The target is an anti-sigma factor antagonist from a Planctomycetota bacterium. Its binding site is a largely helical, hydrophobic patch with polar and charged edges.

Target sequence: MRKFELKTQIVQKTLCARLSSDVDSGNAVILRSELAKAIQNGPPVVLLDLADVRKMDSAGIAVLVEMHDRLKQEGRQMGLINTPETVRGLLELLGVFEIYADMETGLKATKKLQANWQRLHDPTKPVE

Starting binder, a 93-residue miniprotein: MSTKEELKELAKELASYVPKLFREYGPADPAVHLVAAVNKFPKAENLEKPNQDKLKVLIKKAEKSREIVKSKGADEEIIKVYDKILEVLRKLQ

Predicted complex (target, then binder):
Amino acid sequence: MRKFELKTQIVQKTLCARLSSDVDSGNAVILRSELAKAIQNGPPVVLLDLADVRKMDSAGIAVLVEMHDRLKQEGRQMGLINTPETVRGLLELLGVFEIYADMETGLKATKKLQANWQRLHDPTKPVE
Amino acid sequence: MSTKEELKELAKELASYVPKLFREYGPADPAVHLVAAVNKFPKAENLEKPNQDKLKVLIKKAEKSREIVKSKGADEEIIKVYDKILEVLRKLQ
């Protein structure tokens, strides 16, 4: 059985996290644990790269909704990029996720939230 | 609030319970599919004159999803979201 991995990097102060395989009940717990660690105390915007995810069942969807809601409660945002056609229809119809074609589009679309978050959390500026 | 906006907000509310449904009551497929169907219906239909056969199918899907999650012991707060969805859909009949 192939082990699920979450491959992360920071691009333009954004957390970009790539899911290494399909998500089902067999690896959703690992996805949840890895993603929770990656977003803890991290950037205000998280882009999940789904290029390698050809199938996602309700276990995977539950994890993504949970992380989306957690980030939103913190004034942060989650976006999906490179979503394959096999899963895009359902993910779009759920009406929960911000879905972007690719990383460039996702980074452009989230620049305002990134800038506003930095302004509100800038430790070098006094609150006036 | 328009009926379209109301259904969108209710679908979003049900979607927010998907993690809890999966963790506490097992597979959340009935809720996930209902969320998708409720969001799809206003995009495909004129809600002032919706196709009544398609509406009946959607109402039946909502009723079956509610029955499944209720039989598994879902909290009343989740059941209330289902009831609100059904109330809105039944007004369109």

The site includes target Ser58, Ala59, Ile61, Ala62, Val65 and Glu66, together with Leu90, Leu93, Leu94 and the loop residue Val96. The binder meets it with helices 1 and 2 and the loop between them. All structures and effects on binding described here come from computation, not experiment. Each mutant carries substitutions in the binder and is compared with the parent, the best design so far.

## Mutant 1

Problem: What does changing asparagine 39 to glutamine, in helix 2, do?

Solution: It is expected to hurt greatly. Asn39 hydrogen-bonds to the backbone of target Leu93 and Leu94, whereas the mutant cannot be placed reliably on the target. Glutamine keeps the amide but reaches farther, so exact length probably matters.

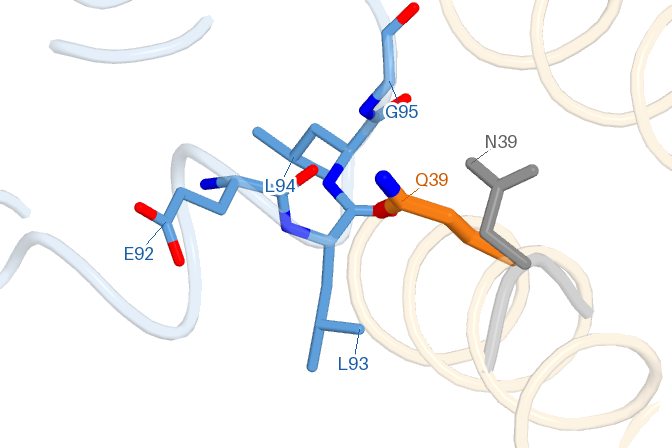
Asparagine 39 (gray) to glutamine (orange), overlaid on the parent's pose, with target Leu93, Leu94 and Gly95 in blue. Dashes in these pictures mark polar contacts in a single prediction; the text follows the consensus of the predictions, so the two can differ.

## Mutant 2

Problem: How do alanine 15 to phenylalanine, proline 19 to leucine and arginine 23 to glycine fare together in helix 1?

Solution: They are computed to be very unfavorable. In the parent, Ala15 grazes target Val65 and Val96, Pro19 rests on Ala62, Val65 and Glu66, and Arg23 forms a salt bridge with Glu66. No trustworthy complex emerges for the mutant, and no single substitution can be blamed.

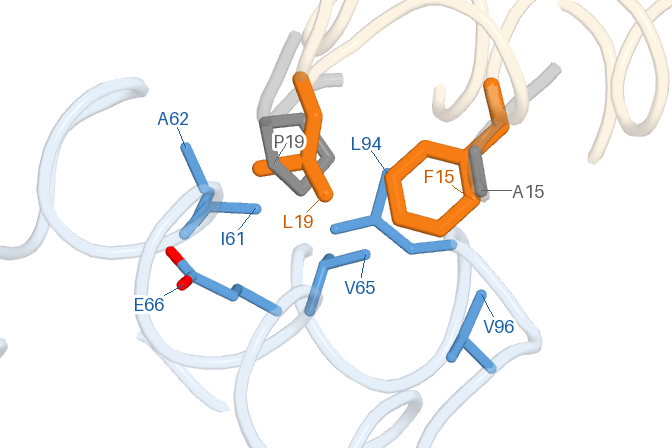
Proline 19 to leucine and alanine 15 to phenylalanine, with target Ala62, Val65 and Val96.

## Mutant 3

Problem: What about alanine 15 to leucine alone?

Solution: This is a better predicted binder and becomes the parent. Where alanine hardly reaches target Val65 and Val96, leucine packs against them and against Leu94. The larger aliphatic side chain probably fills spare hydrophobic space.

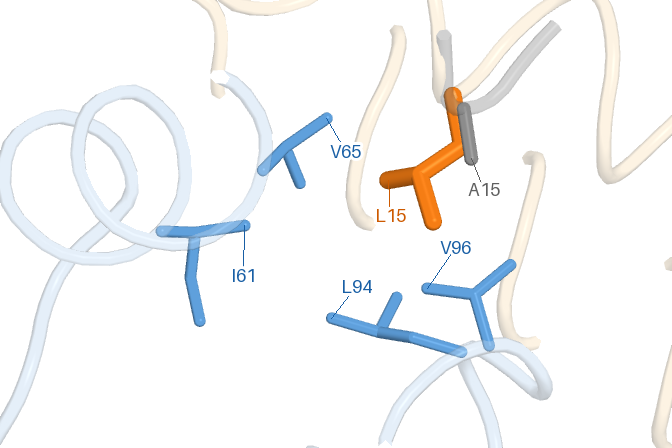
Alanine 15 to leucine, with target Val65, Leu94 and Val96.

## Mutant 4

Problem: In the connecting loop, what is the effect of alanine 28 to isoleucine?

Solution: The predicted effect is neutral, and Ala28 stays. The backbone hydrogen bond to target Ser58, which needs no particular side chain, survives. Isoleucine adds packing against Ser58, while binder Pro19 loses contact with target Ala62.

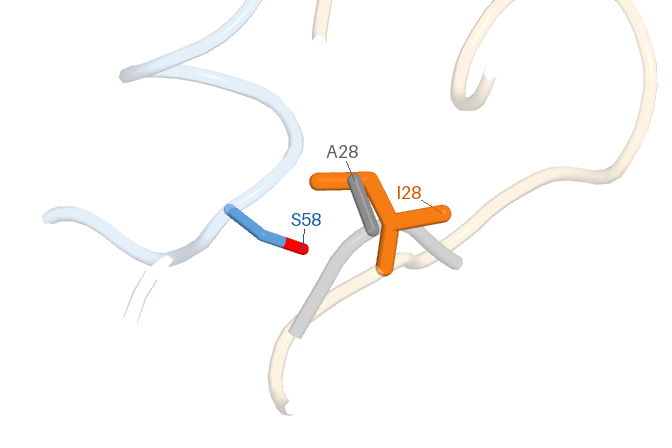
Alanine 28 to isoleucine, with target Ser58.

## Mutant 5

Problem: What follows from lysine 12 to leucine, proline 19 to isoleucine and lysine 40 to phenylalanine?

Solution: The predicted effect is strongly negative. The parent's Lys12 touches target Val96 near the like-charged Lys72, Pro19 sits against the helix bearing Val65, and Lys40 lies on Leu93. The mutant's placement is too uncertain to show what each hydrophobic replacement does.

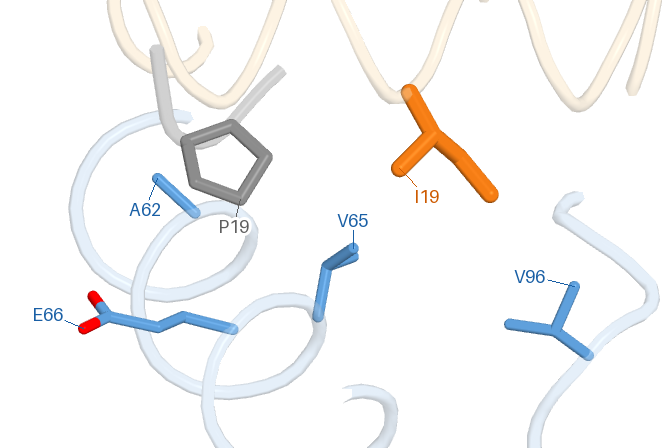
Proline 19 to isoleucine, overlaid on the parent's pose, with target Ala62, Val65 and Glu66.

## Mutant 6

Problem: How does proline 19 to lysine fare?

Solution: It gives a far poorer predicted binder. Lysine keeps packing against target Glu66 and adds a salt bridge to it, but leaves Ala62 and Val65 and nears the target's positive Arg32. Binder Phe22 also loses Ala62. The new charge pair apparently cannot replace proline's close fit.

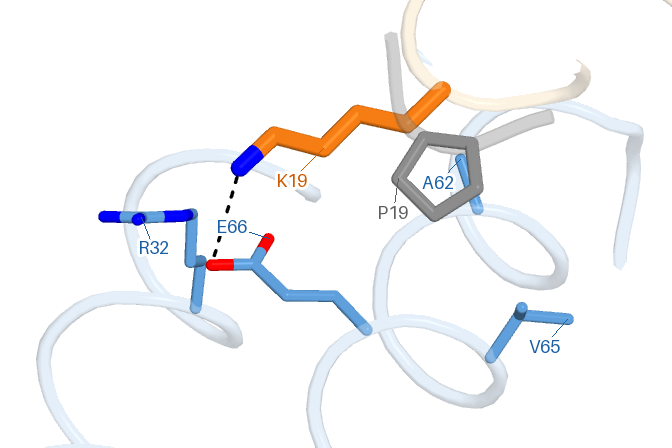
Proline 19 to lysine, with target Arg32, Ala62, Val65 and Glu66.

## Mutant 7

Problem: What happens with proline 19 to isoleucine by itself?

Solution: It is expected to hurt severely. Isoleucine retains contact with target Glu66 but gives up Ala62 and Val65. Hydrophobicity alone seems insufficient: proline's compact ring, or its influence on the shape of helix 1, may be what fits.

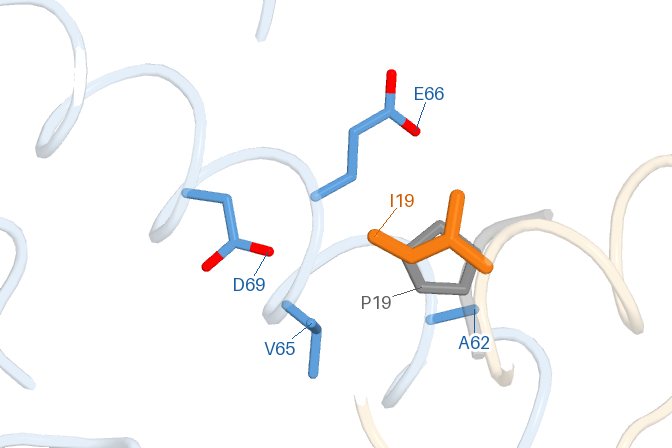
Proline 19 to isoleucine, with target Ala62, Val65, Glu66 and Asp69.

## Mutant 8

Problem: What comes of combining proline 19 to lysine, phenylalanine 22 to lysine and lysine 49 to glutamate?

Solution: The set is computed to be highly unfavorable, with no dependable bound structure. It replaces the Pro19 and Phe22 rings that cover target Ala62 and its neighbors, while the binder's loop residue Lys49 has no lasting contact to lose. Given mutant 6, Lys19 could be enough to explain the result.

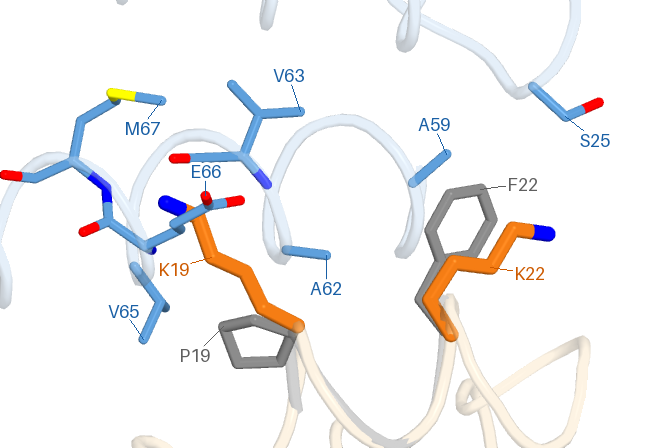
Phenylalanine 22 and proline 19 to lysine, overlaid on the parent's pose, with target Ala59, Ala62 and Glu66.

## Mutant 9

Problem: Does arginine 23 to lysine, in helix 1, matter?

Solution: It is expected to make little difference, and Arg23 stays. In this parent, arginine lies near target Arg32 and lacks the starting design's salt bridge to Glu66. Lysine makes no persistent contact, so there seems to be little at stake.

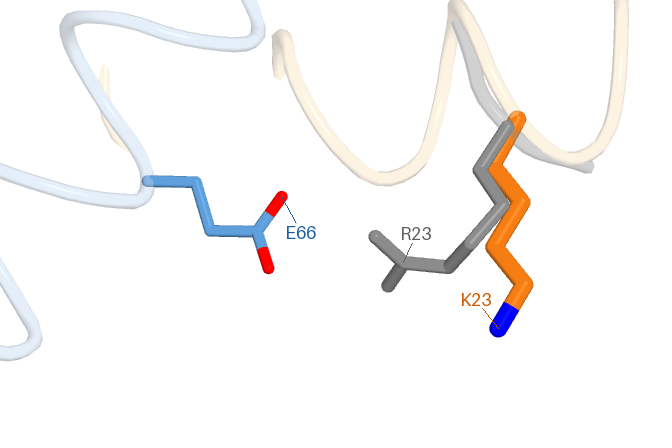
Arginine 23 to lysine, with target Glu66.

## Mutant 10

Problem: What does lysine 40 to tryptophan do in helix 2?

Solution: It is computed to be neutral and is not kept. Either side chain leans on target Leu93, suggesting that lysine's hydrocarbon stem already supplies the useful packing.

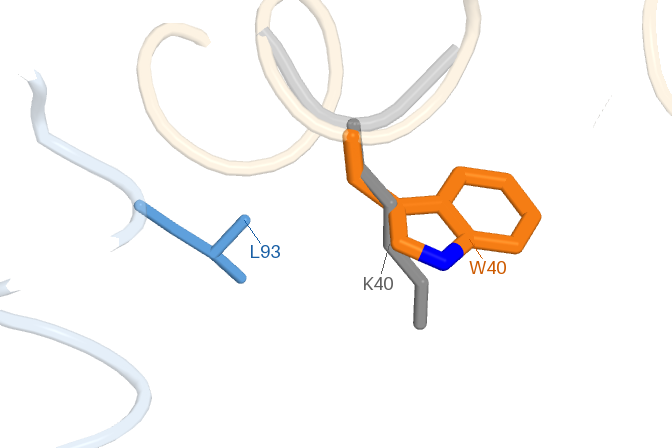
Lysine 40 to tryptophan, with target Leu93.

## Mutant 11

Problem: How does asparagine 39 to threonine compare with the parent?

Solution: The predicted effect is sharply negative. Threonine touches target Leu93 but loses the hydrogen bonds to the Leu93 and Leu94 backbone. Binder Lys12 also parts from target Lys72. Together with the glutamine result, this suggests that the position needs both asparagine's amide and its reach.

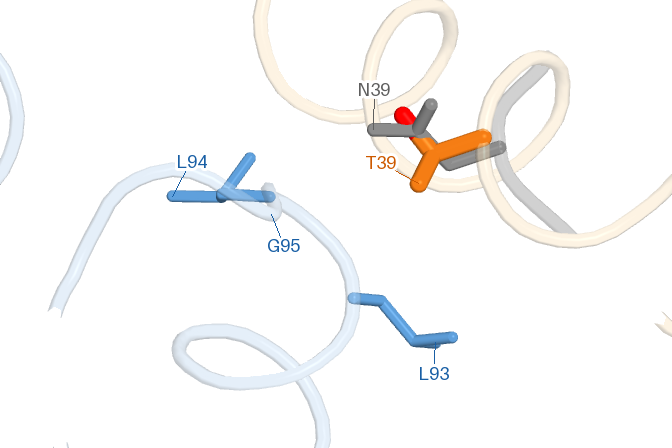
Asparagine 39 to threonine, with target Leu93, Leu94 and Gly95.

## Mutant 12

Problem: What results from leucine 15 to phenylalanine, proline 19 to alanine and alanine 36 to serine?

Solution: This is a much poorer predicted binder. The original residues all pack against the target, Leu15 and Pro19 around Val65, and Ala36 on Leu93. Without a credible model of the new complex, the effects of added bulk, a lost ring and a new hydroxyl remain unclear.

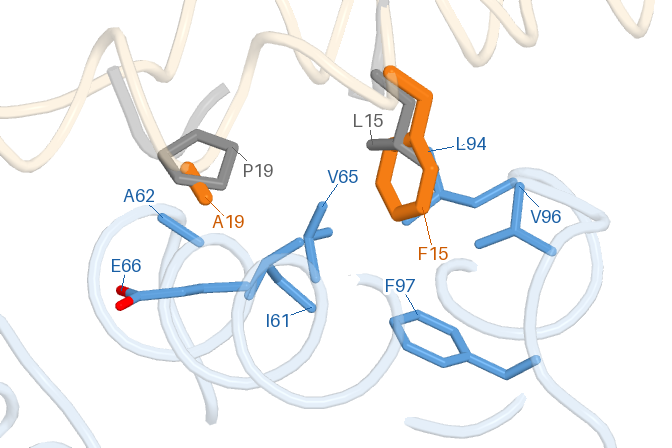
Leucine 15 to phenylalanine and proline 19 to alanine, with target Ala62, Val65, Leu94 and Val96.

## Mutant 13

Problem: What results from phenylalanine 22 to aspartate, histidine 33 to tyrosine and proline 42 to valine?

Solution: The combination is expected to help, and all three pass into the new parent. In helix 2, Tyr33 packs against target Leu90, where histidine has no stable contact. Asp22 keeps target Ala62 but loses Ala59, and binder Val32 leaves Ser58. Position 42 makes no steady contact either way. Tyrosine's packing, or removing a proline from helix 2, may contribute, but neither is tested alone.

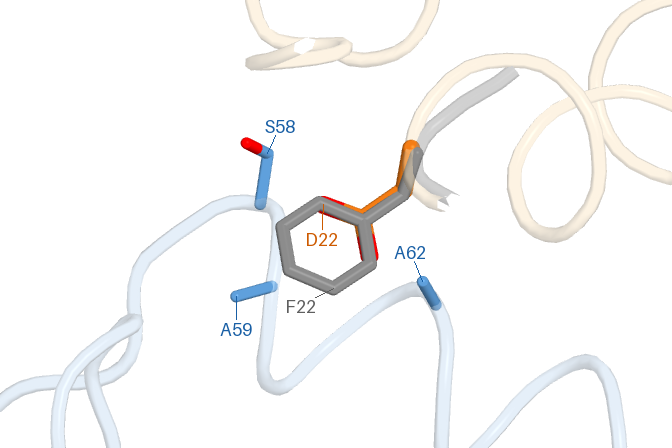
Phenylalanine 22 to aspartate, with target Ser58, Ala59 and Ala62.

## Mutant 14

Problem: How do serine 16 to proline, aspartate 29 to methionine and valine 35 to isoleucine fare?

Solution: They are computed to be unfavorable. Met29 trades a hydrogen bond to target Ser58 for packing against Asp57 and Ser58. Position 16 still skims target Val65 and Asp69, and position 35 still meets Leu94. Binder Asp22 leaves Ala62 to hydrogen-bond with Ser58 and the Ala59 backbone, while Asn39 loses its bond to Leu94. The new contacts apparently fail to repay the losses, though proline might also strain helix 1.

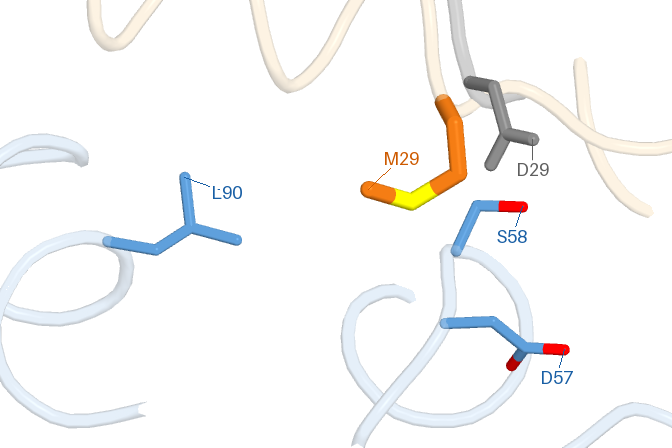
Aspartate 29 to methionine, with target Asp57, Ser58 and Leu90.

## Mutant 15

Problem: What does proline 19 to lysine do in the current parent?

Solution: Again it is expected to hurt greatly. Lysine holds target Glu66 but not Ala62 or Val65. Binder Asp29 gains a hydrogen bond to the Ser58 backbone, and Asn39 loses its bond to Leu94. Lost packing at position 19 recurs from mutants 6 and 7, making it a likely cause.

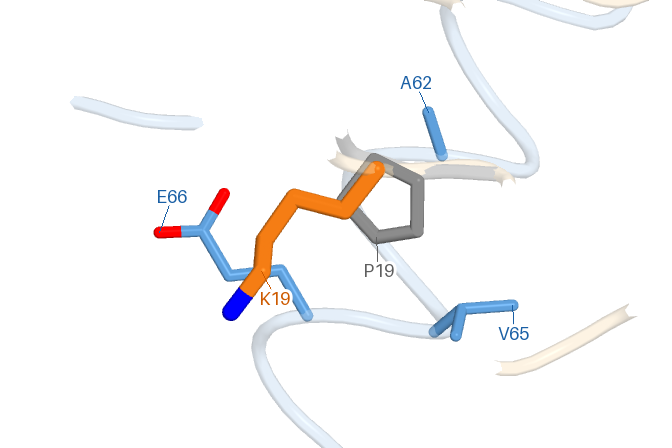
Proline 19 to lysine, with target Ala62, Val65 and Glu66.

## Mutant 16

Problem: What is the joint effect of serine 16 to asparagine, alanine 28 to lysine and aspartate 29 to threonine?

Solution: The predicted effect is negative. Lys28 and Thr29 only brush target Ser58, to which their predecessors hydrogen-bond, and position 16 remains marginal. Binder Pro27 and Val32 pick up target Ser25 and Ser58, respectively, while Tyr33 slips off Leu90. Looser anchoring at Ser58 is a plausible explanation.

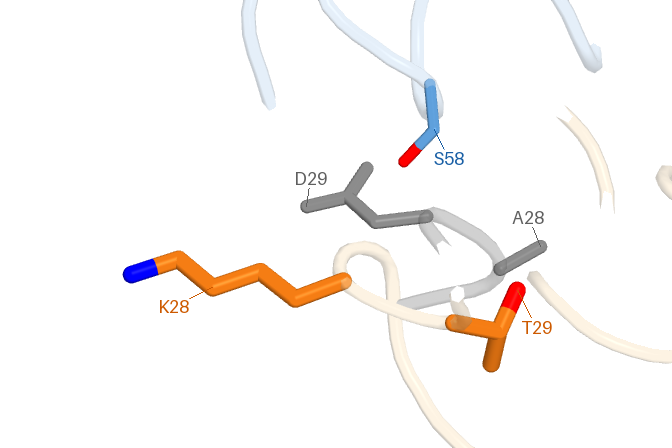
Alanine 28 to lysine and aspartate 29 to threonine, with target Ser58 and the parent overlaid on the mutant's pose.

## Mutant 17

Problem: What happens with leucine 15 to methionine, alanine 28 to isoleucine and tyrosine 33 to alanine?

Solution: The mutant is a far poorer predicted binder. Met15 keeps target Leu94 and Val96 but loses Val65, Ile28 gives up the backbone hydrogen bond to Ser58, and Ala33 falls short of Leu90. Binder Val32 gains Leu94, but the scattered losses probably outweigh it.

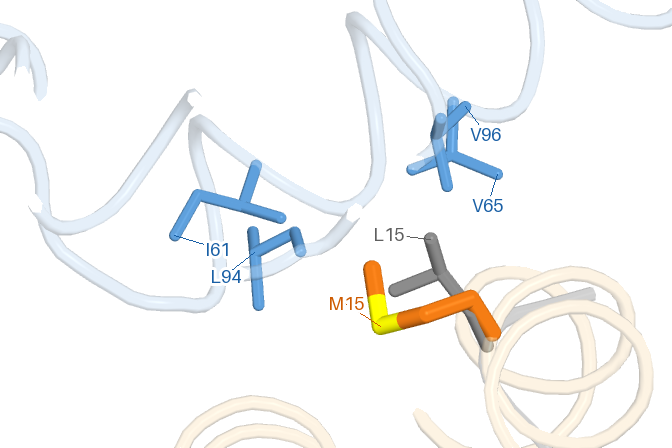
Leucine 15 to methionine, with target Val65, Leu94 and Val96.

## Mutant 18

Problem: How does valine 32 to glutamine, in helix 2, fare?

Solution: It is computed to be unfavorable. Glutamine keeps target Ile61, packs against Ser58 and hydrogen-bonds to its backbone, and binder Arg23 regains its salt bridge to Glu66. However, binder Ala28 loses its bond to Ser58. That loss, or the cost of burying a polar amide, may exceed the gains.

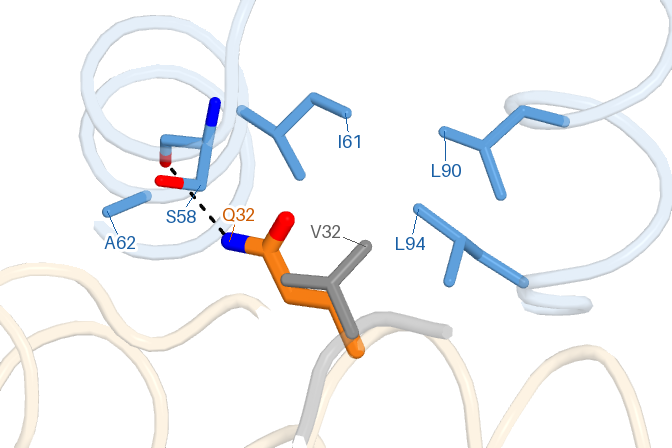
Valine 32 to glutamine, with target Ser58, Ile61 and Leu90.

## What this target wants

The best design is mutant 13, a far better predicted binder than the start. It carries alanine 15 to leucine, phenylalanine 22 to aspartate, histidine 33 to tyrosine and proline 42 to valine.

Final sequence: MSTKEELKELAKELLSYVPKLDREYGPADPAVYLVAAVNKFVKAENLEKPNQDKLKVLIKKAEKSREIVKSKGADEEIIKVYDKILEVLRKLQ

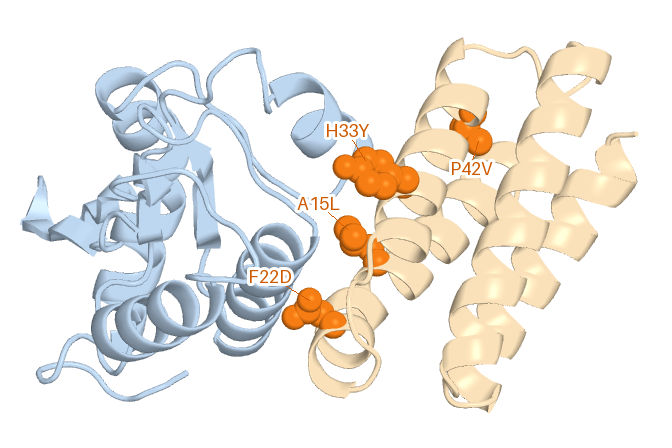
The final complex, with the target pale blue, the binder pale orange and side chains that differ from the start as orange spheres.

In binder helix 1, the predictions favor close nonpolar packing: leucine at 15 against target Val65, Leu94 and Val96, and proline at 19 against Ala62, Val65 and Glu66, with Val18 alongside. In helix 2, Val32, Tyr33, Val35 and Ala36 cover target Ile61, Leu90, Leu94 and Leu93, respectively, although Tyr33 shares its credit with Asp22 and Val42. At the edges, the predictions favor short hydrogen-bonding groups: Asn39 for the target's Leu93 and Leu94 backbone, and Asp29 and the Ala28 backbone for target Ser58.

Binder positions 23, 28 and 40 accept the single substitutions tried, without computed gain. The predictions argue most clearly against replacing Pro19 or Asn39, and they also discourage a polar glutamine at 32 and combinations that break the existing hydrogen bonds to target Ser58.